The target was a cupin domain-containing protein from an unclassified Streptomyces.

Target sequence: MAGLVRKNFDSADETRPFRDGTGRLDLLMTNGGPVGRAVFEPGWHWTEHVGPLVGTDRCTAAHTAYMVSGRMKIVMDDGESTEYAAGDFMEVAPGHDAWVVGDEACVVLDWTGFGDYAKPRSG

Starting nanobody, numbered sequentially along the chain: QVQLQESGGGLVQAGGSLRLSCAASERLSNIYKAGWFRQAPGREREFLAQILIKHNIKYYAESVKDRTTISRDNAKNTVYLEMNNLNADDTGIYFCAALKKARAGSGREYDYWGQGTQVTVSS

The predicted pose of the binder on its target:
């Protein structure tokens, strides 16, 4: 039965909280690599709540993701920006900042970039 | 103002199961998250489980995740906690809690609490 994997984010293989209680990432380890479900609370902002954990000013992860709910503004290092909303498919290149827009939490599924996301740097 | 009423406590046999109910005074669709906690005499209140109501996203304390289920029934405005394979360490007062609106700063905090229901596990 090695060809079938059944897992549930409610029993994630790894959980990584963001700073100040602004959300968390739940990870499943699959045959194809890690898959993430993240909840971003209102007021979440990458440079404030994740950047200090990983030690960078900008997110360096690429993302292939789906916005389940909420709205999120993403701004690339070159100034390109867009706002993603519920139902959107997302491709986000490395070198960006992001924040939750409005007063609803964002729920995102991501199968590319969460492997090192919100992982504290080793000394 | 959200009012919460726990029920389903009482005396249970070791190795048995409990099912607690938390009735809310308003529609669950108006509530961002609900949680269950417990407190044994002389000990600090312990987080057990949390549910984000809209998307049915569930979080569990590591110590109980393999025998605990949180769920909700929107039609009955009720949140449930089931716990199997009980032992004497599960004795305590069980509290339901709710947060009506998502906010930054404290993803582990709740504004509204029930009065609690006593669970006693006999050996």
């Amino acid at each position: 039965m090695a060809g079938l994997v059944r897992k549930n984010f409610d029993s994630a293989d790894e959980t990584r909280p963001f700073r100040d209680g602004t959300g968390r990432l739940d990870l499943l380890m699959t045959n194809g690599g890690p898959v993430g479900r993240a909840v971003f609370e209102p007021g979440w902002h990458w440079t404030e709540h994740v950047g200090p954990l990983v030690g960078t000013d900008r997110c360096t992860a690429a993302h292939t993701a789906y916005m389940v709910s909420g709205r999120m503004k993403i701004v690339m290092d070159d100034g390109e920006s867009t706002e993603y909303a519920a139902g959107d498919f997302m491709e986000v290149a490395p070198g960006h900042d992001a924040w939750v827009v409005g007063d609803e939490a964002c729920v995102v599924l991501d199968w590319t970039g969460f492997g090192d996301y919100a992982k504290p740097r080793s000394g | 103002q959200v009012q919460l009423q726990e029920s389903g406590g009482g005396l249970v046999q070791a190795g048995g199961s409990l099912r607690l109910s938390c009735a809310a005074s308003e529609r669950l669709s108006n509530i961002y998250k609900a949680g269950w906690f417990r407190q044994a005499p002389g000990r600090e209140r312990e987080f057990l489980a949390q549910i984000l109501i809209k998307h049915n996203i569930k979080y569990y304390a590591e110590s109980v995740k393999d025998r605990t289920t949180i769920s909700r029934d929107n039609a009955k405005n009720t949140v449930y906690l089931e716990m199997n394979n009980l032992n004497a360490d599960d004795t305590g007062i069980y509290f339901c809690a709710a947060l009506k609106k998502a906010r930054a700063g404290s993803g582990r905090e709740y504004d509204y609490w029930g009065q609690g229901t006593q669970v006693t596990v006999s050996s």

All structures and binding outcomes here were computed predictions, and none came from a laboratory measurement.

## Trial 1: position 57

The first substitution put phenylalanine in place of Ile57, a CDR2 residue of the binder that rested against target Arg37 and Val107. Introducing it was predicted to lower binding sharply.

The variant could not be placed on the target with confidence. Both side chains are hydrophobic, so the likely problem was fitting a flat, bulky ring where a compact, branched residue had been. The starting design remained the template, the best design so far and the basis for the next trial.

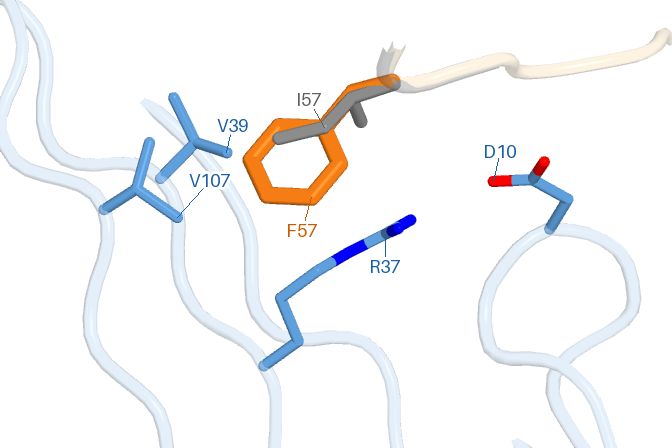
Phenylalanine in place of Ile57 near target Arg37, Val39 and Val107, with the old side chain gray, the new one orange and target residues blue. Throughout, dashed lines are the polar contacts of just the one model drawn; the discussion ignores those that don't recur across predictions.

## Trial 2: position 59

Tryptophan was tried in place of Tyr59, which lay in CDR2 against target Arg24. The variant was predicted to be a better binder than the template.

Trp59 kept the Arg24 contact, reached target Val39 and formed a hydrogen bond to target Asp26. Binder His55 also gained packing against target Val107. The larger indole ring probably helped by covering more surface while offering its NH to an acidic partner. This variant became the template.

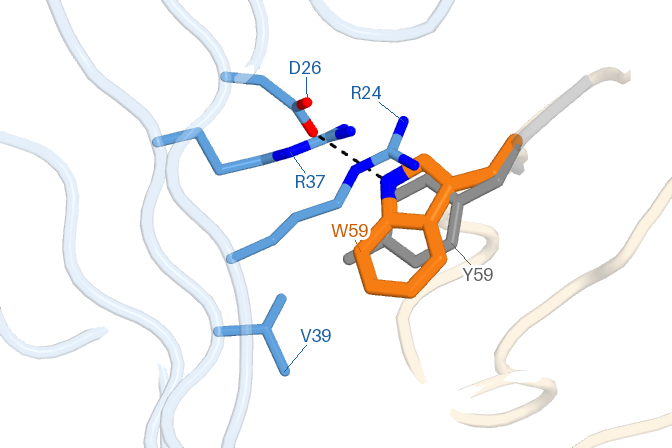
Tryptophan in place of Tyr59, with target Arg24, Asp26, Arg37 and Val39.

## Trial 3: position 104

Arginine went in place of Ala104, a CDR3 residue that only grazed target Pro42. The prediction classed this substitution as neutral for affinity.

Arg104 lay against target Gly43. There seemed to be room for a long side chain at this edge of the interface, but little to gain from it. Alanine was kept.

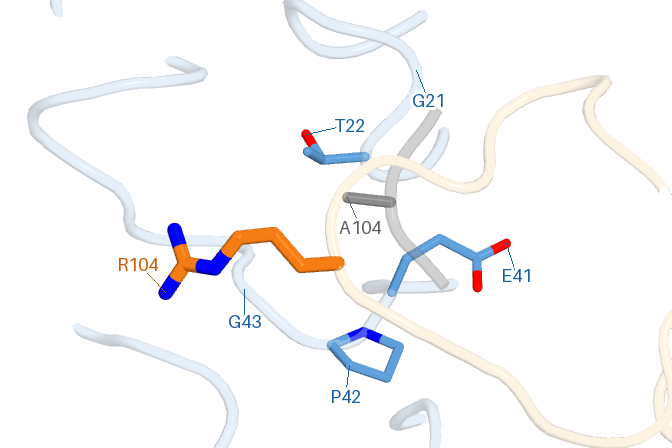
Arginine in place of Ala104, with target Glu41, Pro42 and Gly43.

## Trial 4: position 56

Serine was put in place of Asn56, which made slight contact from CDR2 with target Asp10. In the model, the variant engaged the target about as strongly as the template did.

Ser56 was just as marginal a neighbor of Asp10. Neither small polar residue appeared to contribute much, and the template was unchanged.

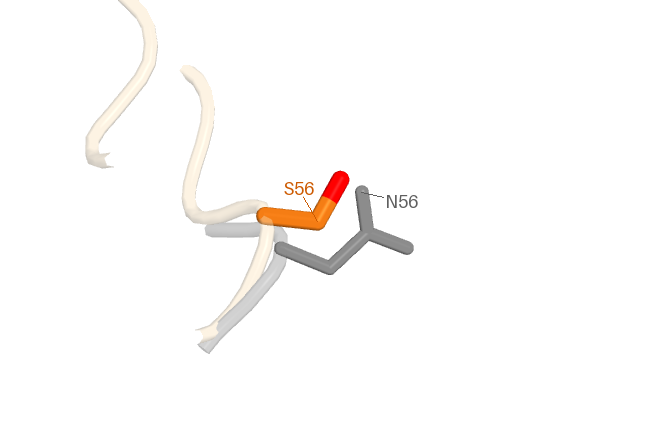
Serine in place of Asn56 on the binder.

## Trial 5: position 32

Tryptophan was tested in place of Tyr32. This CDR1 tyrosine formed a hydrogen bond to target Glu41 and packed against both Glu41 and Ala105. Introducing tryptophan was predicted to weaken binding greatly.

No reliable binding arrangement emerged. Tryptophan can donate a hydrogen bond, but from a different place on a larger ring, so it probably could not reproduce tyrosine's fit with Glu41. Tyr32 stayed.

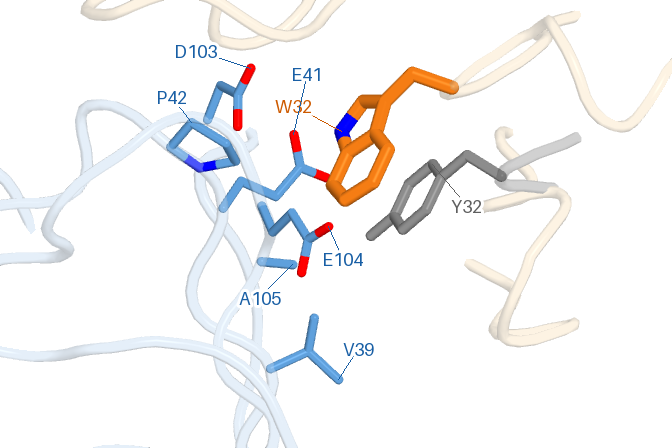
Tryptophan in place of Tyr32, with target Glu41, Pro42 and Ala105.

## Trial 6: position 105

Leucine went in place of Gly105 in CDR3, which in this template brushed target Asp20, Gly21 and Thr22. The variant was predicted to be about as good a binder as the template.

Leu105 stayed in light contact with Asp20 and Gly21. Its hydrophobic side chain apparently found little to pack against on this polar loop, and it was not carried forward.

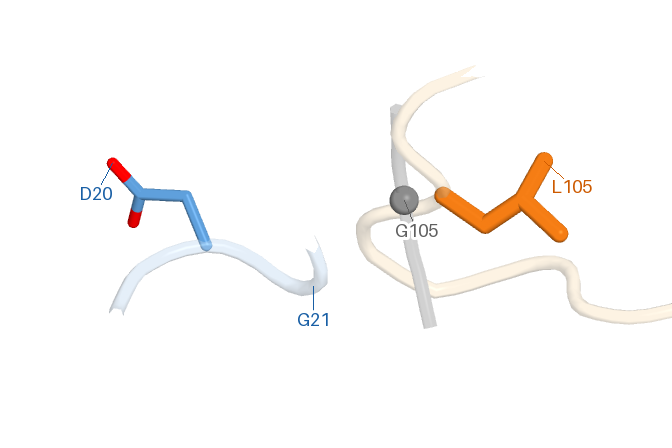
Leucine in place of Gly105, with target Asp20 and Gly21.

## Trial 7: position 32

Phenylalanine in place of Tyr32 removed only the hydroxyl from the residue that bonded to target Glu41 and lay against target Ala105. The prediction classed it as strongly affinity-reducing.

The model gave no dependable complex. Because the ring was preserved, this comparison pointed to the hydroxyl, and presumably its hydrogen bond to Glu41, as an anchor. The template kept its tyrosine.

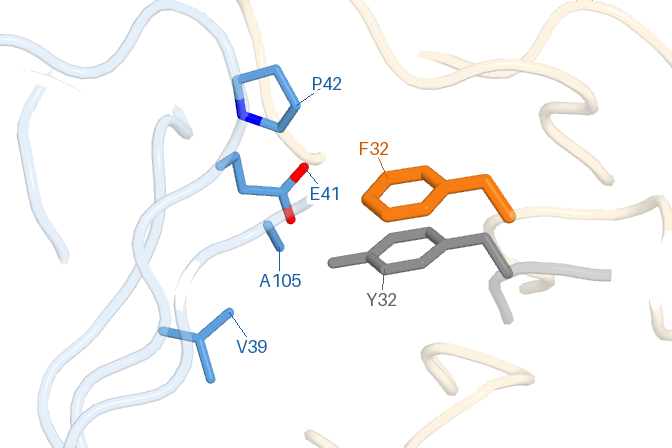
Phenylalanine in place of Tyr32, with target Val39, Glu41 and Ala105.

## Trial 8: position 52

Arginine was put in place of Leu52, a CDR2 residue that packed against target Val39. The variant was predicted to engage the target far less strongly than the template did.

The binder adopted a different orientation, with Arg52 hydrogen bonding to the backbone of target Asp20 and Gly21 and lying against Thr22 and Glu41. A long, charged side chain was probably ill suited to the hydrophobic spot at Val39, and the new contacts evidently did not compensate. Leucine was retained.

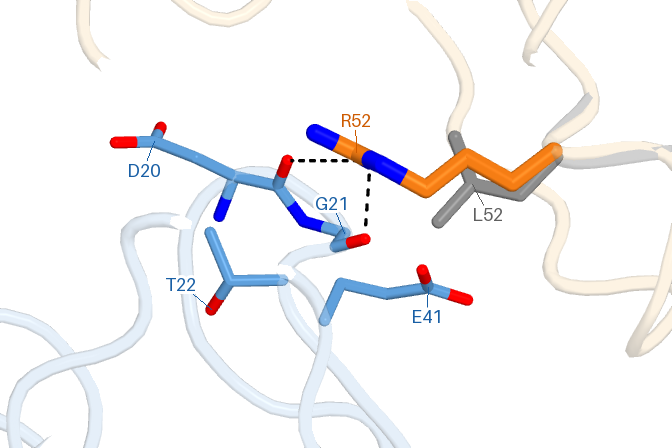
Arginine in place of Leu52, with target Asp20, Gly21, Thr22 and Glu41.

## Trial 9: position 32

Isoleucine was tried in place of Tyr32, the binder's contact with target Glu41 and Ala105. Introducing it was predicted to cause a large drop in binding.

The binder's position on the target was again uncertain. Isoleucine offered neither ring nor hydroxyl, and the result supported the inference that hydrophobic packing alone was insufficient here. The substitution was dropped.

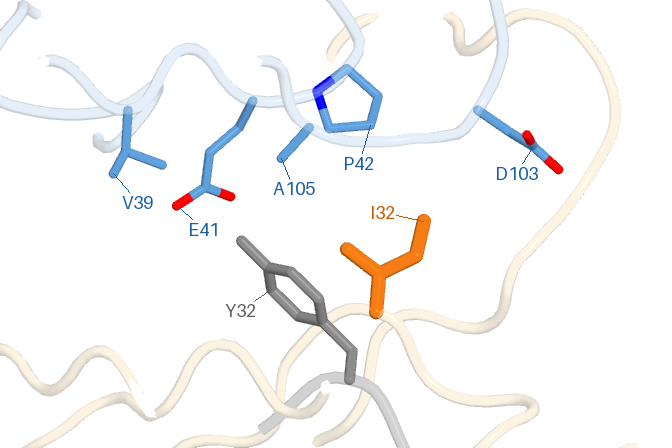
Isoleucine in place of Tyr32, with target Val39, Glu41 and Ala105.

## Trial 10: position 104

Valine went in place of Ala104, which made only glancing contact with target Pro42. As modelled, the variant was roughly as good a binder as the template.

Val104 rested on target Gly43, as arginine had. Two very different side chains had now made this contact without benefit, suggesting that it was worth little. Alanine stayed.

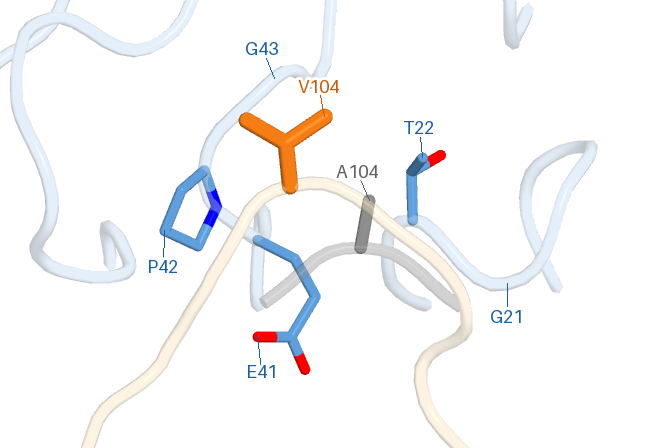
Valine in place of Ala104, with target Glu41, Pro42 and Gly43.

## Trial 11: position 108

Aspartate was put in place of Arg108, a CDR3 residue with no persistent contact with the target. The prediction classed this charge reversal as affinity-enhancing.

Asp108 made no lasting contact either, so direct interactions did not explain the gain. An effect on the shape or charge balance of this rather basic loop was possible. The variant, carrying Trp59 and Asp108, became the template.

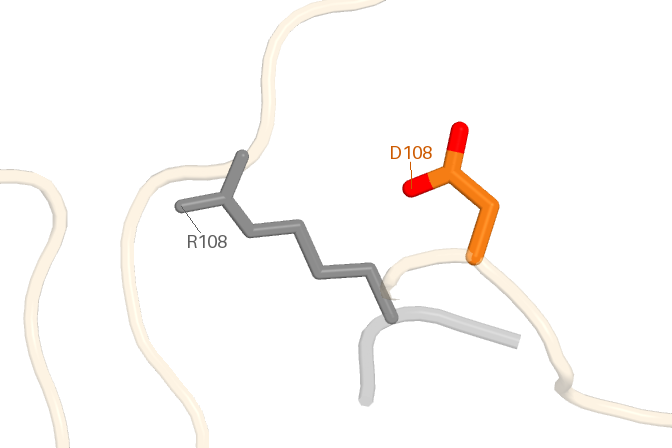
Aspartate in place of Arg108 on the binder.

## Trial 12: position 104

Arginine in place of Ala104 was tested on the new template, where the alanine packed against target Thr22. The variant was predicted to engage the target less strongly than the template did.

Arg104 formed a salt bridge with target Glu48 and hydrogen bonds to His49 and the Gly43 backbone. Binder Gly107 also gained a backbone hydrogen bond with target Gly21. These additions came with the loss of the Thr22 packing, which may explain why a substitution that had been neutral before that packing existed now carried a cost. Alanine was kept.

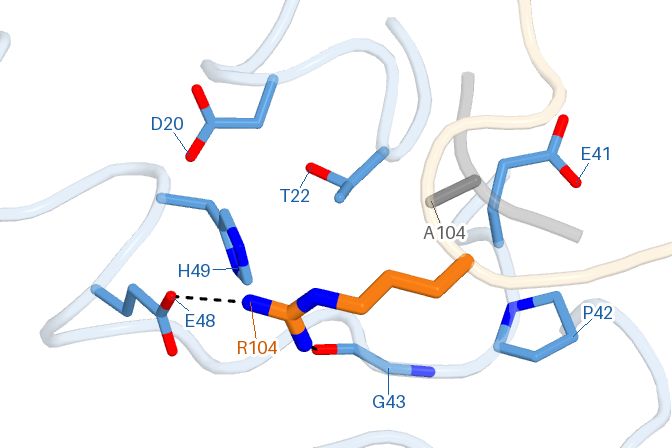
Arginine in place of Ala104, with target Thr22, Gly43, Glu48 and His49.

## Trial 13: position 58

Proline went in place of Lys58, a CDR2 residue that lay against target Asp10 and hydrogen bonded to it through its own backbone. Introducing proline was predicted to reduce binding severely.

Pro58 still touched Asp10, but the hydrogen bond was gone. Proline has no backbone NH to donate and restricts the chain's shape, and either could have accounted for the loss. A new salt bridge between binder Lys54 and target Glu104 did not offset it, and Lys58 remained.

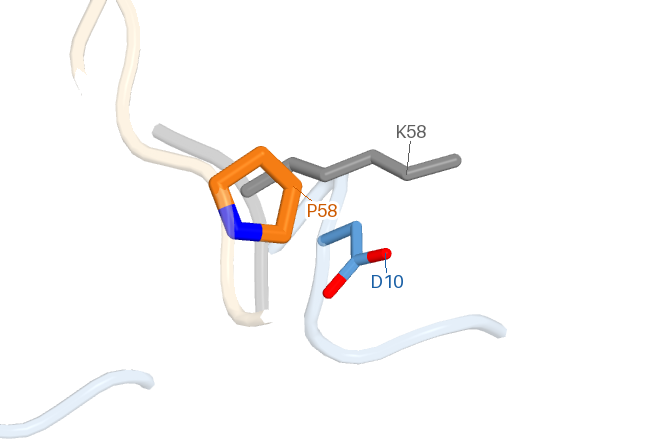
Proline in place of Lys58, with target Asp10.

## Trial 14: position 32

Phenylalanine in place of Tyr32 was tried on the current template, where tyrosine still bonded to target Glu41 and packed against Glu41 and Ala105. The variant was predicted to be a much worse binder than the template.

Once more, no trustworthy placement was found. Adding Asp108 had apparently not eased the dependence on this hydroxyl, and tyrosine was retained.

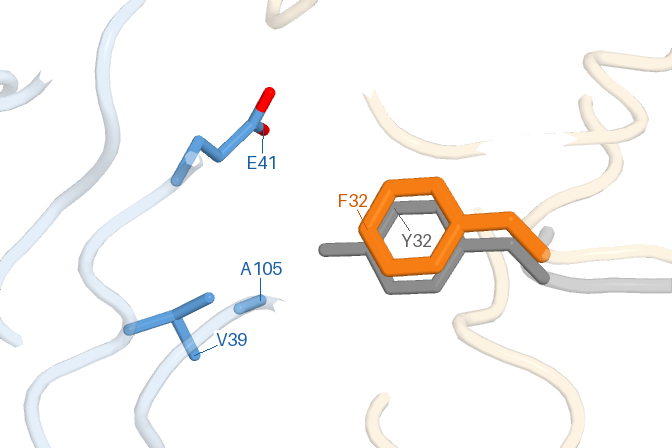
Phenylalanine in place of Tyr32, with target Val39, Glu41 and Ala105.

## Trial 15: position 103

Lysine was put in place of Arg103, a CDR3 residue at the fringe of target Glu41 and Pro42. The prediction classed the substitution as affinity-enhancing.

Lys103 kept the positive charge and the same faint contacts, which left the improvement unexplained. The variant became the template, with Lys103 joining Trp59 and Asp108.

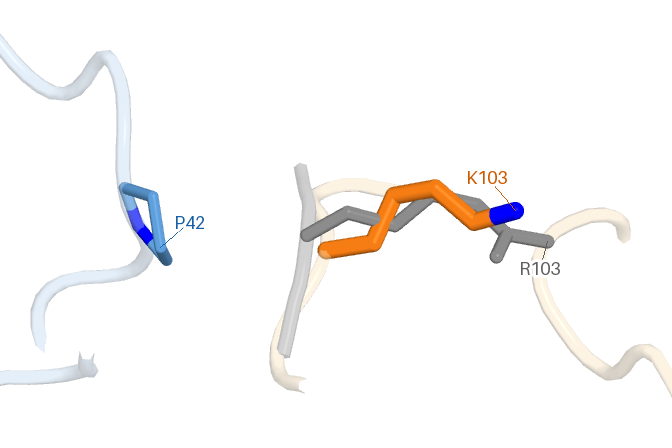
Lysine in place of Arg103, with target Pro42.

## Trial 16: position 105

Arginine went in place of Gly105, whose backbone in this template formed a hydrogen bond with that of target Gly21. The variant was predicted to engage the target much less strongly than the template did.

Arg105 merely skimmed target Asp20 and Gly21, and the backbone bond was lost. Glycine's small size and flexibility may have allowed the close approach. Leucine had been tolerated, but in a template lacking that bond, so either the context or arginine itself could explain the difference. Glycine stayed.

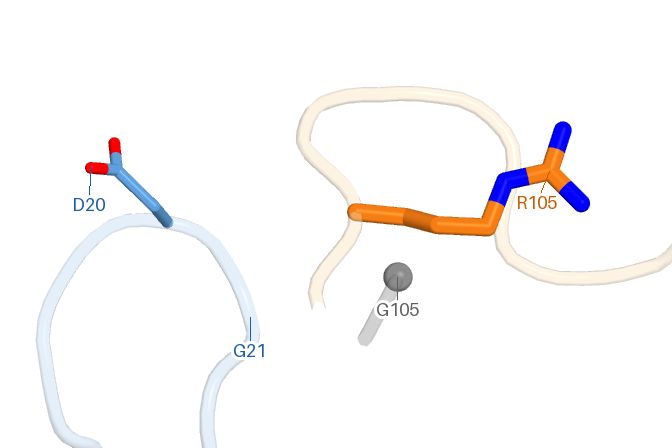
Arginine in place of Gly105, with target Asp20 and Gly21.

## The resulting design

The best design carried tryptophan in place of Tyr59, lysine in place of Arg103 and aspartate in place of Arg108. It was predicted to bind far better than the starting nanobody, with a confidently modelled interface.

Final sequence: QVQLQESGGGLVQAGGSLRLSCAASERLSNIYKAGWFRQAPGREREFLAQILIKHNIKWYAESVKDRTTISRDNAKNTVYLEMNNLNADDTGIYFCAALKKAKAGSGDEYDYWGQGTQVTVSS

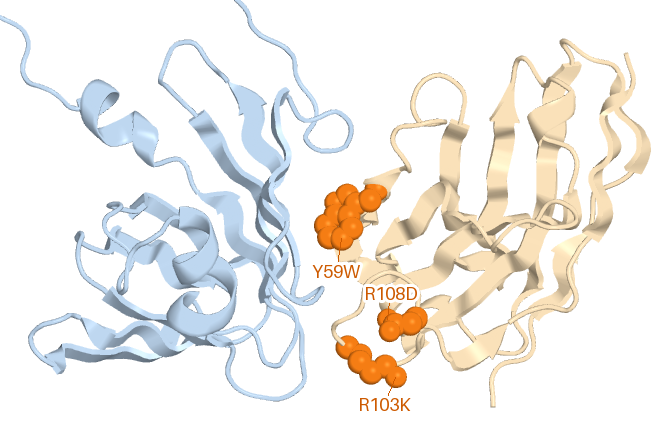
The final complex, with the target pale blue, the binder pale orange and the side chains that differ from the start as orange spheres.

## What the target favored

The predictions favored a binder anchored by CDR1 and CDR2. Position 32 called for tyrosine, with its hydroxyl bonded to target Glu41. Aliphatic side chains suited the target's strands, with Leu52 on Val39 and Ile57 on Arg37 and Val107. Position 59 preferred tryptophan, which covered target Arg24 and Val39 and bonded to Asp26, and position 58 appeared to need a backbone able to bond to target Asp10. Binder His55 on target Ser69 and Val107, and binder Ala102 on target Pro42, also contributed contacts but were never varied.

In the later templates, CDR3 did best with small residues against the target's loop: Ala104 on Thr22 and Gly105 on Gly21. Lys103 and Asp108 were favored for reasons the contacts did not reveal, while position 56 accepted serine or asparagine.

The predictions argued against replacing Tyr32, against phenylalanine at 57 and proline at 58, and against arginine at 52 or, once CDR3 fitted closely, at 104 or 105.